Mutations in a minibinder against a Type 11 methyltransferase from Bifidobacterium pseudolongum

Target sequence: MGKDKQTLLLETLRVLKKGGTFAIHDIMSKARYGDMNAFVSKLKAMGYEDVQLIDTTDGKFMSRKEAVLLGLCGSTLLIGKK

Starting binder sequence: MKTYAERLVELVMEELGIEDEELKRLLVEALEELMRTGEPPGVKDELVPEEEPDVVFVYPDASGDALIVFLVFRDGSRIRIETYRLRPN

A model of the two together, with the target as the first chain:
């Protein structure tokens, strides 16, 4: 299950221009996406730069309360450069 | 006030260091339409764009089984939207 999502992400990044950037927004729970910290490490090992996971429900972008009301708990933004 | 789509696109562009108001407008418009209709474009098993995008922005399909891929081409301030489905194997 989580392995399948990570494979899907890799395929979407395959078409990206070298030097291009990406932003991936989803609920990236471990159940749905697997270990995304390990995935970040994998991308870095493949040569991707500036790879970060940003919690979009930490109160700066969206509050925890808003996330609960909108069904967006665990919403994350994965960014980087190829 | 700003919509959720506007806020998300602004965050994305700030984090990626993109200062292009035309692309921002196009991305916001496309994302707002997706959120309003809930209908992604046709589903594909493989992404084979004729041109490599400068930016890839990914948003989940409402079903949870696919990803909506925004292929962004900054030379023409152009966006192509593809739905990429998780293969069942």
């Amino acid at each position: 299950m989580g392995k399948d999502k990570q494979t899907l992400l890799l395929e979407t990044l395959r078409v990206l221009k070298k030097g291009g950037t990406f932003a991936i927004h989803d609920i990236m729970s471990k159940a749905r996406y697997g270990d995304m910290n390990a995935f970040v490490s994998k991308l870095k090992a493949m040569g991707y730069e500036d790879v970060q996971l940003i919690d979009t429900t930490d109160g700066k972008f969206m509050s925890r309360k808003e996330a609960v009301l909108l069904g967006l708990c665990g919403s994350t933004l994965l960014i980087g450069k190829k | 006030m700003k919509t959720y789509a506007e806020r998300l696109v602004e965050l994305v562009m700030e984090e990626l260091g993109i200062e292009d108001e035309e692309l921002k407008r196009l991305l916001v418009e496309a994302l707002e339409e997706l959120m309003r209709t809930g209908e992604p474009p046709g589903v594909k098993d493989e992404l084979v764009p004729e041109e490599e995008p400068d930016v890839v922005f990914v948003y989940p399909d409402a079903s949870g089984d696919a990803l909506i891929v925004f292929l962004v081409f900054r030379d023409g301030s152009r966006i192509r939207i593809e739905t990429y489905r998780l293969r069942p194997n």

All structures and mutational effects were predicted by computation, and none was measured experimentally.

1. R7F altered the binder's first helix, where the arginine lay against target F61 and hydrogen-bonded to its backbone. The substitution was predicted to be neutral for affinity relative to the starting design, which remained the baseline. Phenylalanine kept the F61 contact without the hydrogen bond, suggesting that this bond was dispensable.

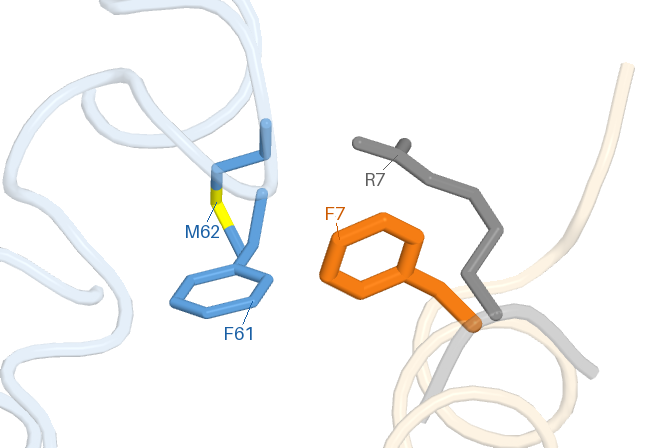
R7F near target F61 and M62, with the old side chain gray, the new one orange and target residues blue. Throughout, dashed lines are the polar contacts of just the one model drawn; the discussion ignores those that don't recur across predictions.

2. V55I enlarged a residue in the binder's first strand that only grazed target L16 and T21. According to the prediction, the variant bound no differently from the baseline, and it was not retained. Isoleucine was equally peripheral, so its extra carbon probably buried little surface.

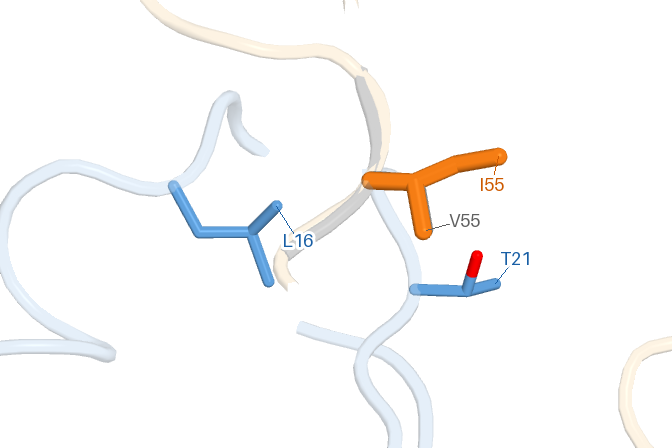
V55I near target L16 and T21.

3. E46D, V55S and L67P were combined. In the binder, loop residue E46 had skimmed target E11 and R14, V55 had grazed target L16 and T21, and second-strand L67 had contacted target L8. The mutant was expected to bind much as the baseline did and was set aside. D46 had no persistent target contact, S55 hydrogen-bonded to target T21, and P67 still met target L8. Individual effects may have been small or offsetting.

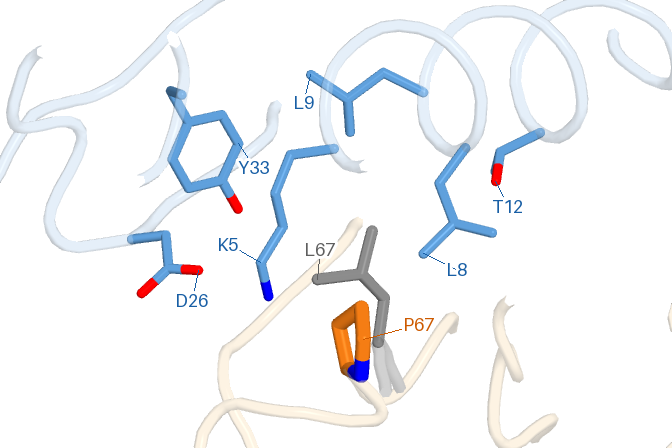
L67P near target K5, L8, L9, T12, D26 and Y33.

4. V12I, V56T and L71I were introduced together. Binder V12, in the first helix, had contacted target A23 and L77. First-strand V56 had touched target L16 and formed backbone hydrogen bonds with target T21 and A23, while second-strand L71 had brushed target V15. The combination counted as a gain in predicted binding and became the baseline. I12 kept the same partners, T56 kept the backbone bonds but lost the L16 contact, and I71 made no lasting contact. Binder D65 also gained a backbone hydrogen bond to target K5. No single mutation could be credited.

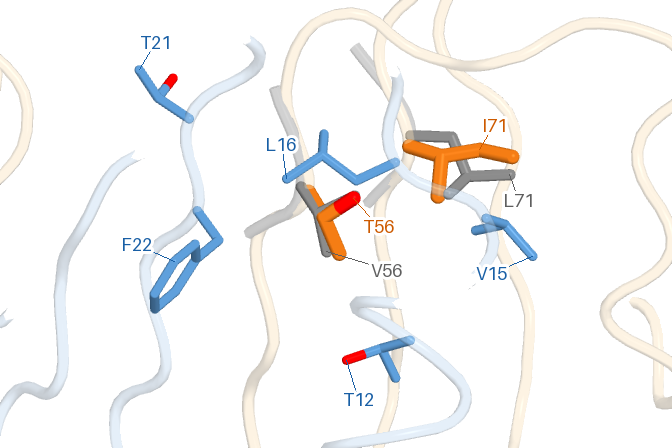
V56T and L71I near target T12, V15, L16, T21 and F22.

5. Y59F removed the hydroxyl from a first-strand tyrosine lying against target H25. The substitution greatly reduced predicted affinity and was discarded. The ring still met H25, but binder L47 and P49 lost contact with target V15, as did binder F57 with target A23. The hydroxyl may have helped position the binder, although the local contacts did not explain so large an effect.

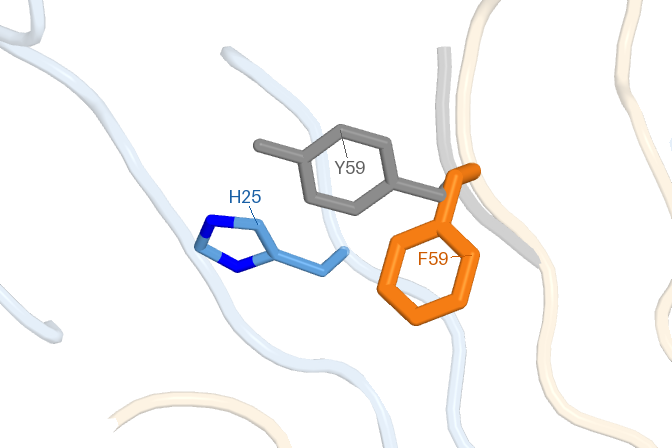
Y59F beside target H25.

6. P60D replaced a first-strand proline that rested against target D26. The variant was predicted to bind far worse than the baseline and was not kept. Aspartate formed salt bridges with target K5 and R32 but placed its negative charge beside D26. Repulsion and the loss of proline's backbone constraint may have outweighed the new ion pairs.

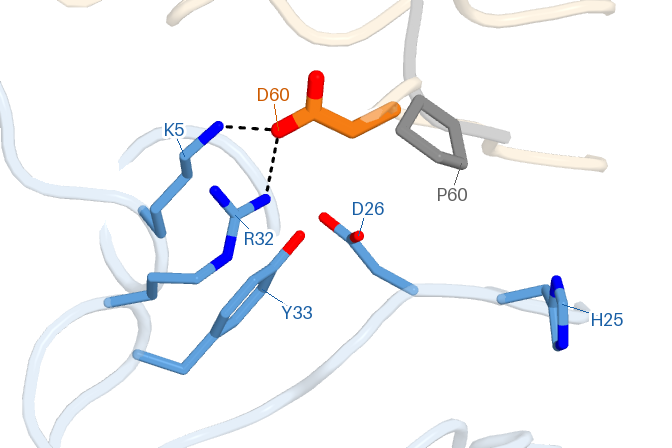
P60D near target K5, H25, D26, R32 and Y33.

7. I12V restored the original valine where the binder's isoleucine touched target A23 and L77. The mutant was expected to bind just as the baseline did, and I12 stayed. Valine reached the same partners. The gain in mutant 4 therefore probably arose from V56T, L71I or both.

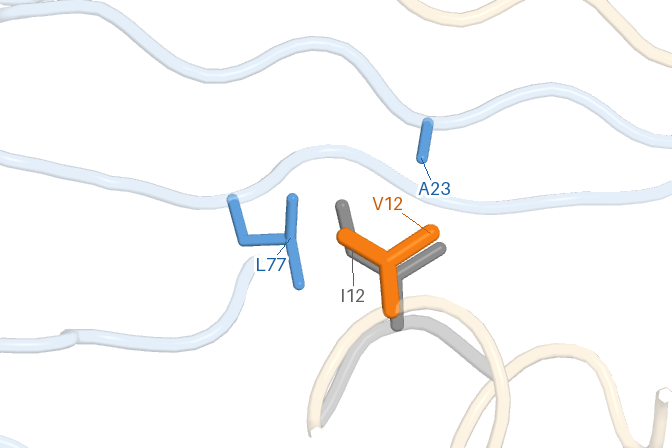
I12V near target A23 and L77.

8. V58L changed a first-strand valine that contacted target T12 and I24 and formed backbone hydrogen bonds with target A23 and H25. It rated as neutral for predicted binding and was not adopted. Leucine preserved these interactions, suggesting room for a slightly larger aliphatic group, although binder D54 lost its salt bridge to target K17.

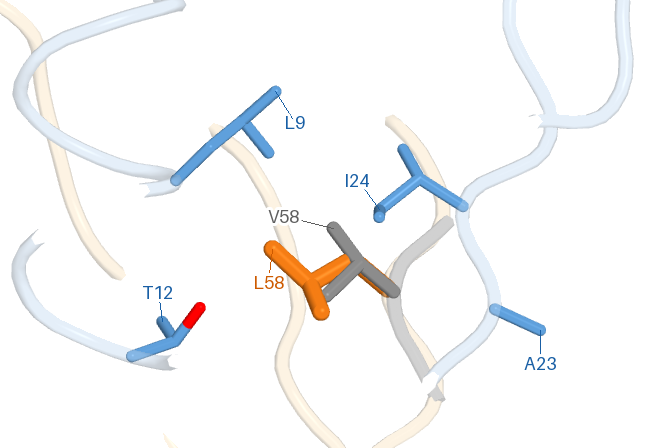
V58L near target L9, T12, A23 and I24.

9. V58F put an aromatic ring in place of the same valine, next to target T12 and I24. The substitution lowered predicted affinity, and V58 remained. Phenylalanine kept the backbone bonds and additionally reached target L9, but binder Y59 lost target H25 and binder V69 lost target T12. The ring may have been too bulky for a site that accepted leucine.

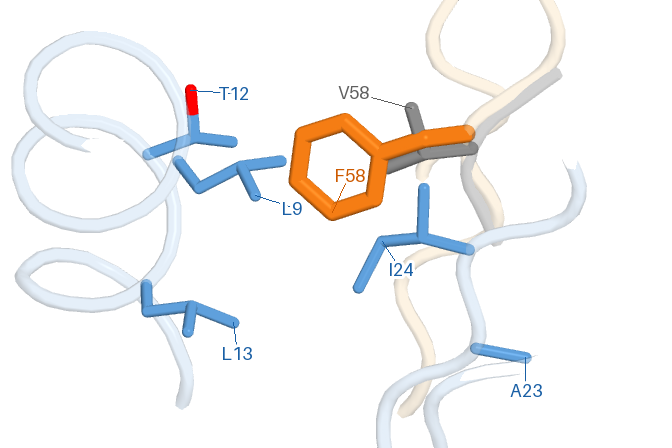
V58F near target L9, T12, L13, A23 and I24.

10. L11F changed a first-helix leucine that lay against target F61 and L77. According to the prediction, the variant bound better than the baseline, which it replaced. Phenylalanine kept these partners and extended to target I54 and K60. Fuller coverage of this largely hydrophobic patch probably compensated for losses elsewhere, including the hydrogen bond from binder Y4 and the contact from binder Y59 to target H25.

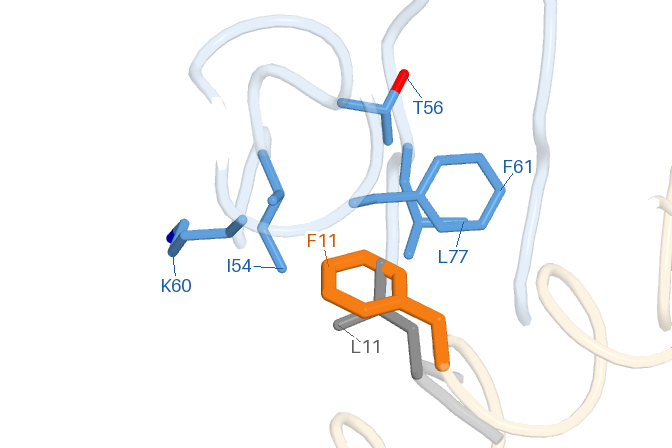
L11F near target I54, T56, K60, F61 and L77.

11. T56A shortened the binder threonine whose backbone paired with target T21 and A23. The mutant was expected to bind more tightly than the baseline and was carried forward. Alanine preserved the backbone hydrogen bonds and added no contacts. A smaller side chain may have let the paired strands settle more easily, or avoided the cost of burying a hydroxyl.

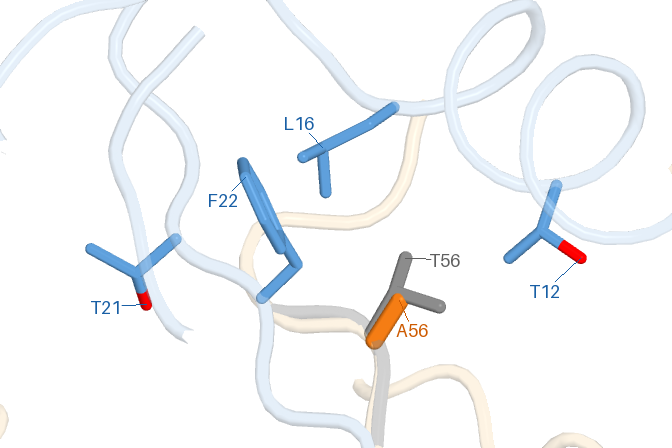
T56A near target T12, L16, T21 and F22.

12. P60E exchanged the binder proline next to target D26 for glutamate. This amounted to a loss in predicted binding, and the baseline stood. Glutamate formed a salt bridge with target R32 but, like aspartate, brought a negative charge close to D26. Again, ion pairing apparently could not make up for replacing proline.

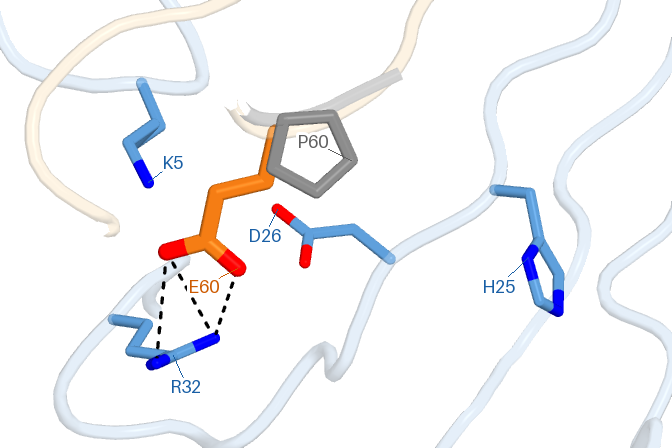
P60E near target K5, H25, D26 and R32.

13. R87M removed a positive charge from a loop near the binder's C-terminus, where arginine only brushed target L8. The substitution left predicted affinity essentially unchanged and was not retained. Methionine made similarly marginal contact, probably too little for its hydrophobicity to matter.

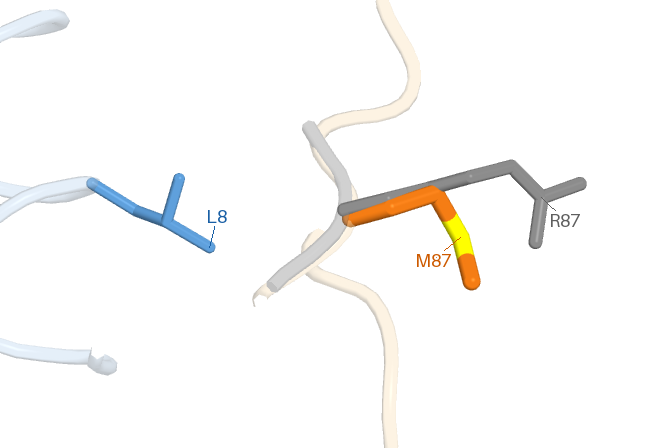
R87M beside target L8.

14. V55T added polarity to the binder position that grazed target L16 and T21. The variant was predicted to bind no differently from the baseline, so V55 stayed. Threonine touched target T21 and hydrogen-bonded to it, as serine had in mutant 3. At this peripheral site, the bond may simply have replaced one with water.

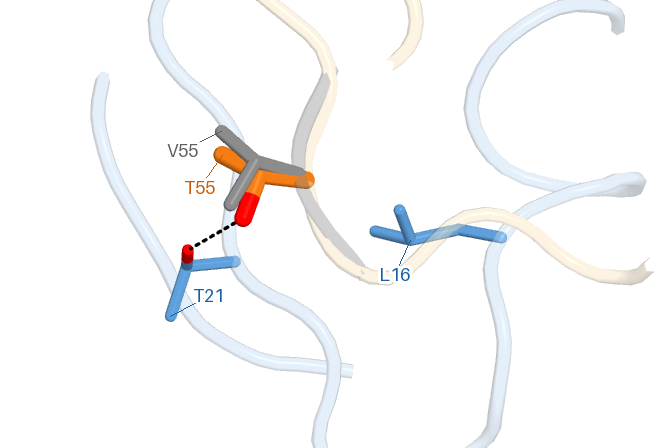
V55T near target L16 and T21.

15. E15R reversed the charge of a first-helix residue that contacted target I54. The mutant was expected to bind about as tightly as the baseline and was set aside. Arginine lay against target I79 instead. With either residue meeting a hydrophobic partner, the sign of the charge seemed unimportant.

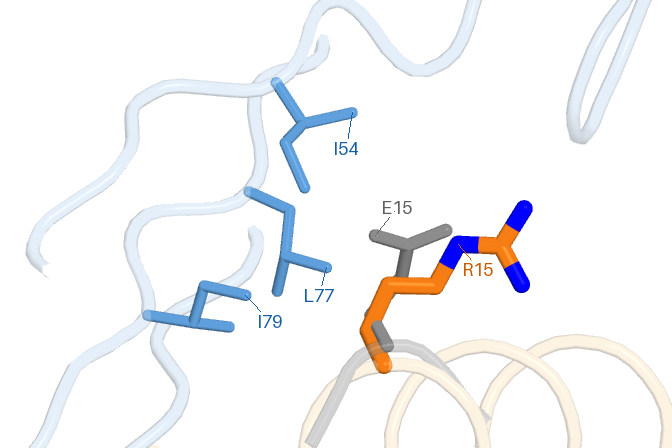
E15R near target I54, L77 and I79.

16. P60Q placed an uncharged amide where the binder proline met target D26. It registered as a setback for predicted binding and was discarded. Glutamine kept the D26 contact without introducing a like charge. Repulsion alone therefore could not explain the results at this position, and loss of proline's compact, rigid ring was the likelier common cause.

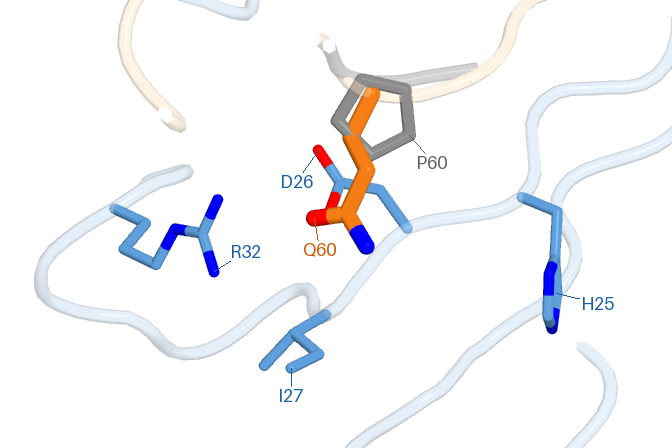
P60Q near target H25, D26, I27 and R32.

17. A56R introduced a long, charged side chain at the binder alanine paired with target T21 and A23. The substitution sharply reduced predicted affinity, and A56 was kept. The backbone hydrogen bond to target A23 survived, but that to T21 was lost. Arginine probably crowded the strand junction, consistent with the preference for alanine over threonine.

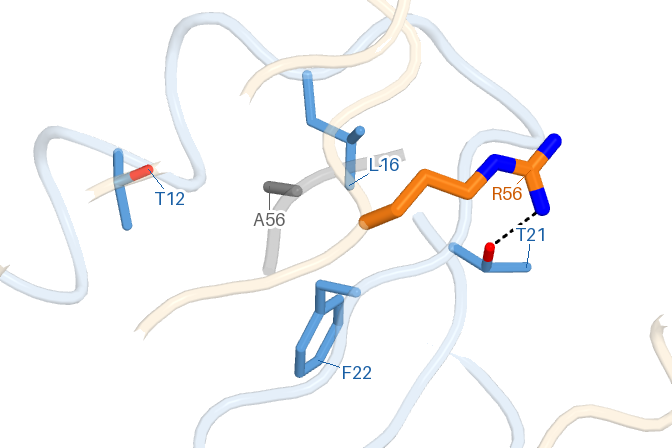
A56R near target T12, L16, T21 and F22.

18. Y4F removed the hydroxyl from a first-helix tyrosine that contacted target F61 and L72. According to the prediction, the variant bound about as well as the baseline, and it was not adopted. Phenylalanine also reached target M62 and L70. The hydroxyl had already lost its bond to target H25 in mutant 10, which may explain why it was expendable.

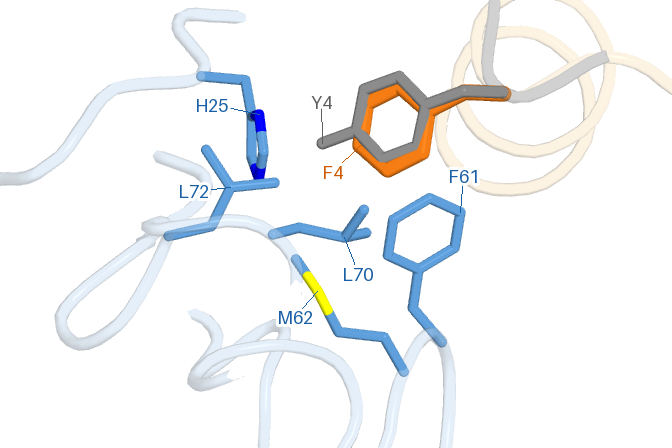
Y4F near target H25, F61, M62, L70 and L72.

The best design overall was mutant 11, which differed from the start by L11F, V12I, V56A and L71I. Its interface was modelled with confidence, and its predicted binding was far better than that of the starting design.

Final binder sequence: MKTYAERLVEFIMEELGIEDEELKRLLVEALEELMRTGEPPGVKDELVPEEEPDVAFVYPDASGDALIVFIVFRDGSRIRIETYRLRPN

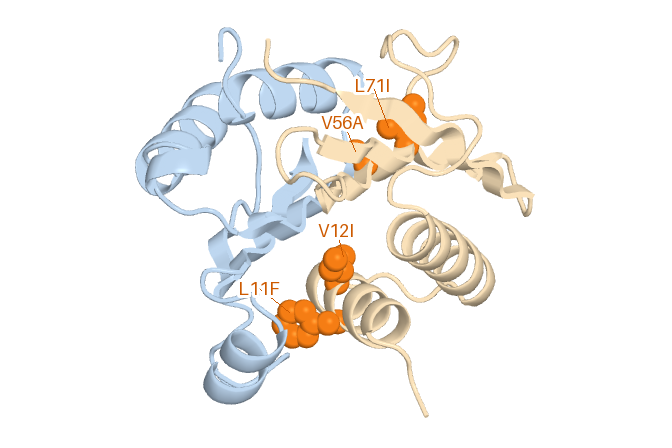
The final complex, with the target pale blue, the binder pale orange and side chains that differ from the start shown as orange spheres.

The predictions favored a binder that paired a strand with the target and laid a helix over the neighboring hydrophobic surface. Binder positions 54, 56 and 58 supplied backbone hydrogen bonds to target T21, A23 and H25. This strand did best with alanine at 56, a medium aliphatic residue at 58, tyrosine at 59 and proline at 60. In the helix, phenylalanine was preferred to leucine at 11, covering target I54, K60, F61 and L77, while either aromatic residue tested served at 4, and valine or isoleucine at 12. Binder positions 7, 15, 55 and 87 tolerated the changes tried.

The predictions disfavored a long, charged residue at 56, an aromatic ring at 58, removal of the hydroxyl at 59, and acidic or amide replacements for proline 60. Added hydrogen bonds or salt bridges did not by themselves improve predicted binding, and the clearest gains came from matching side-chain size to the apparent space.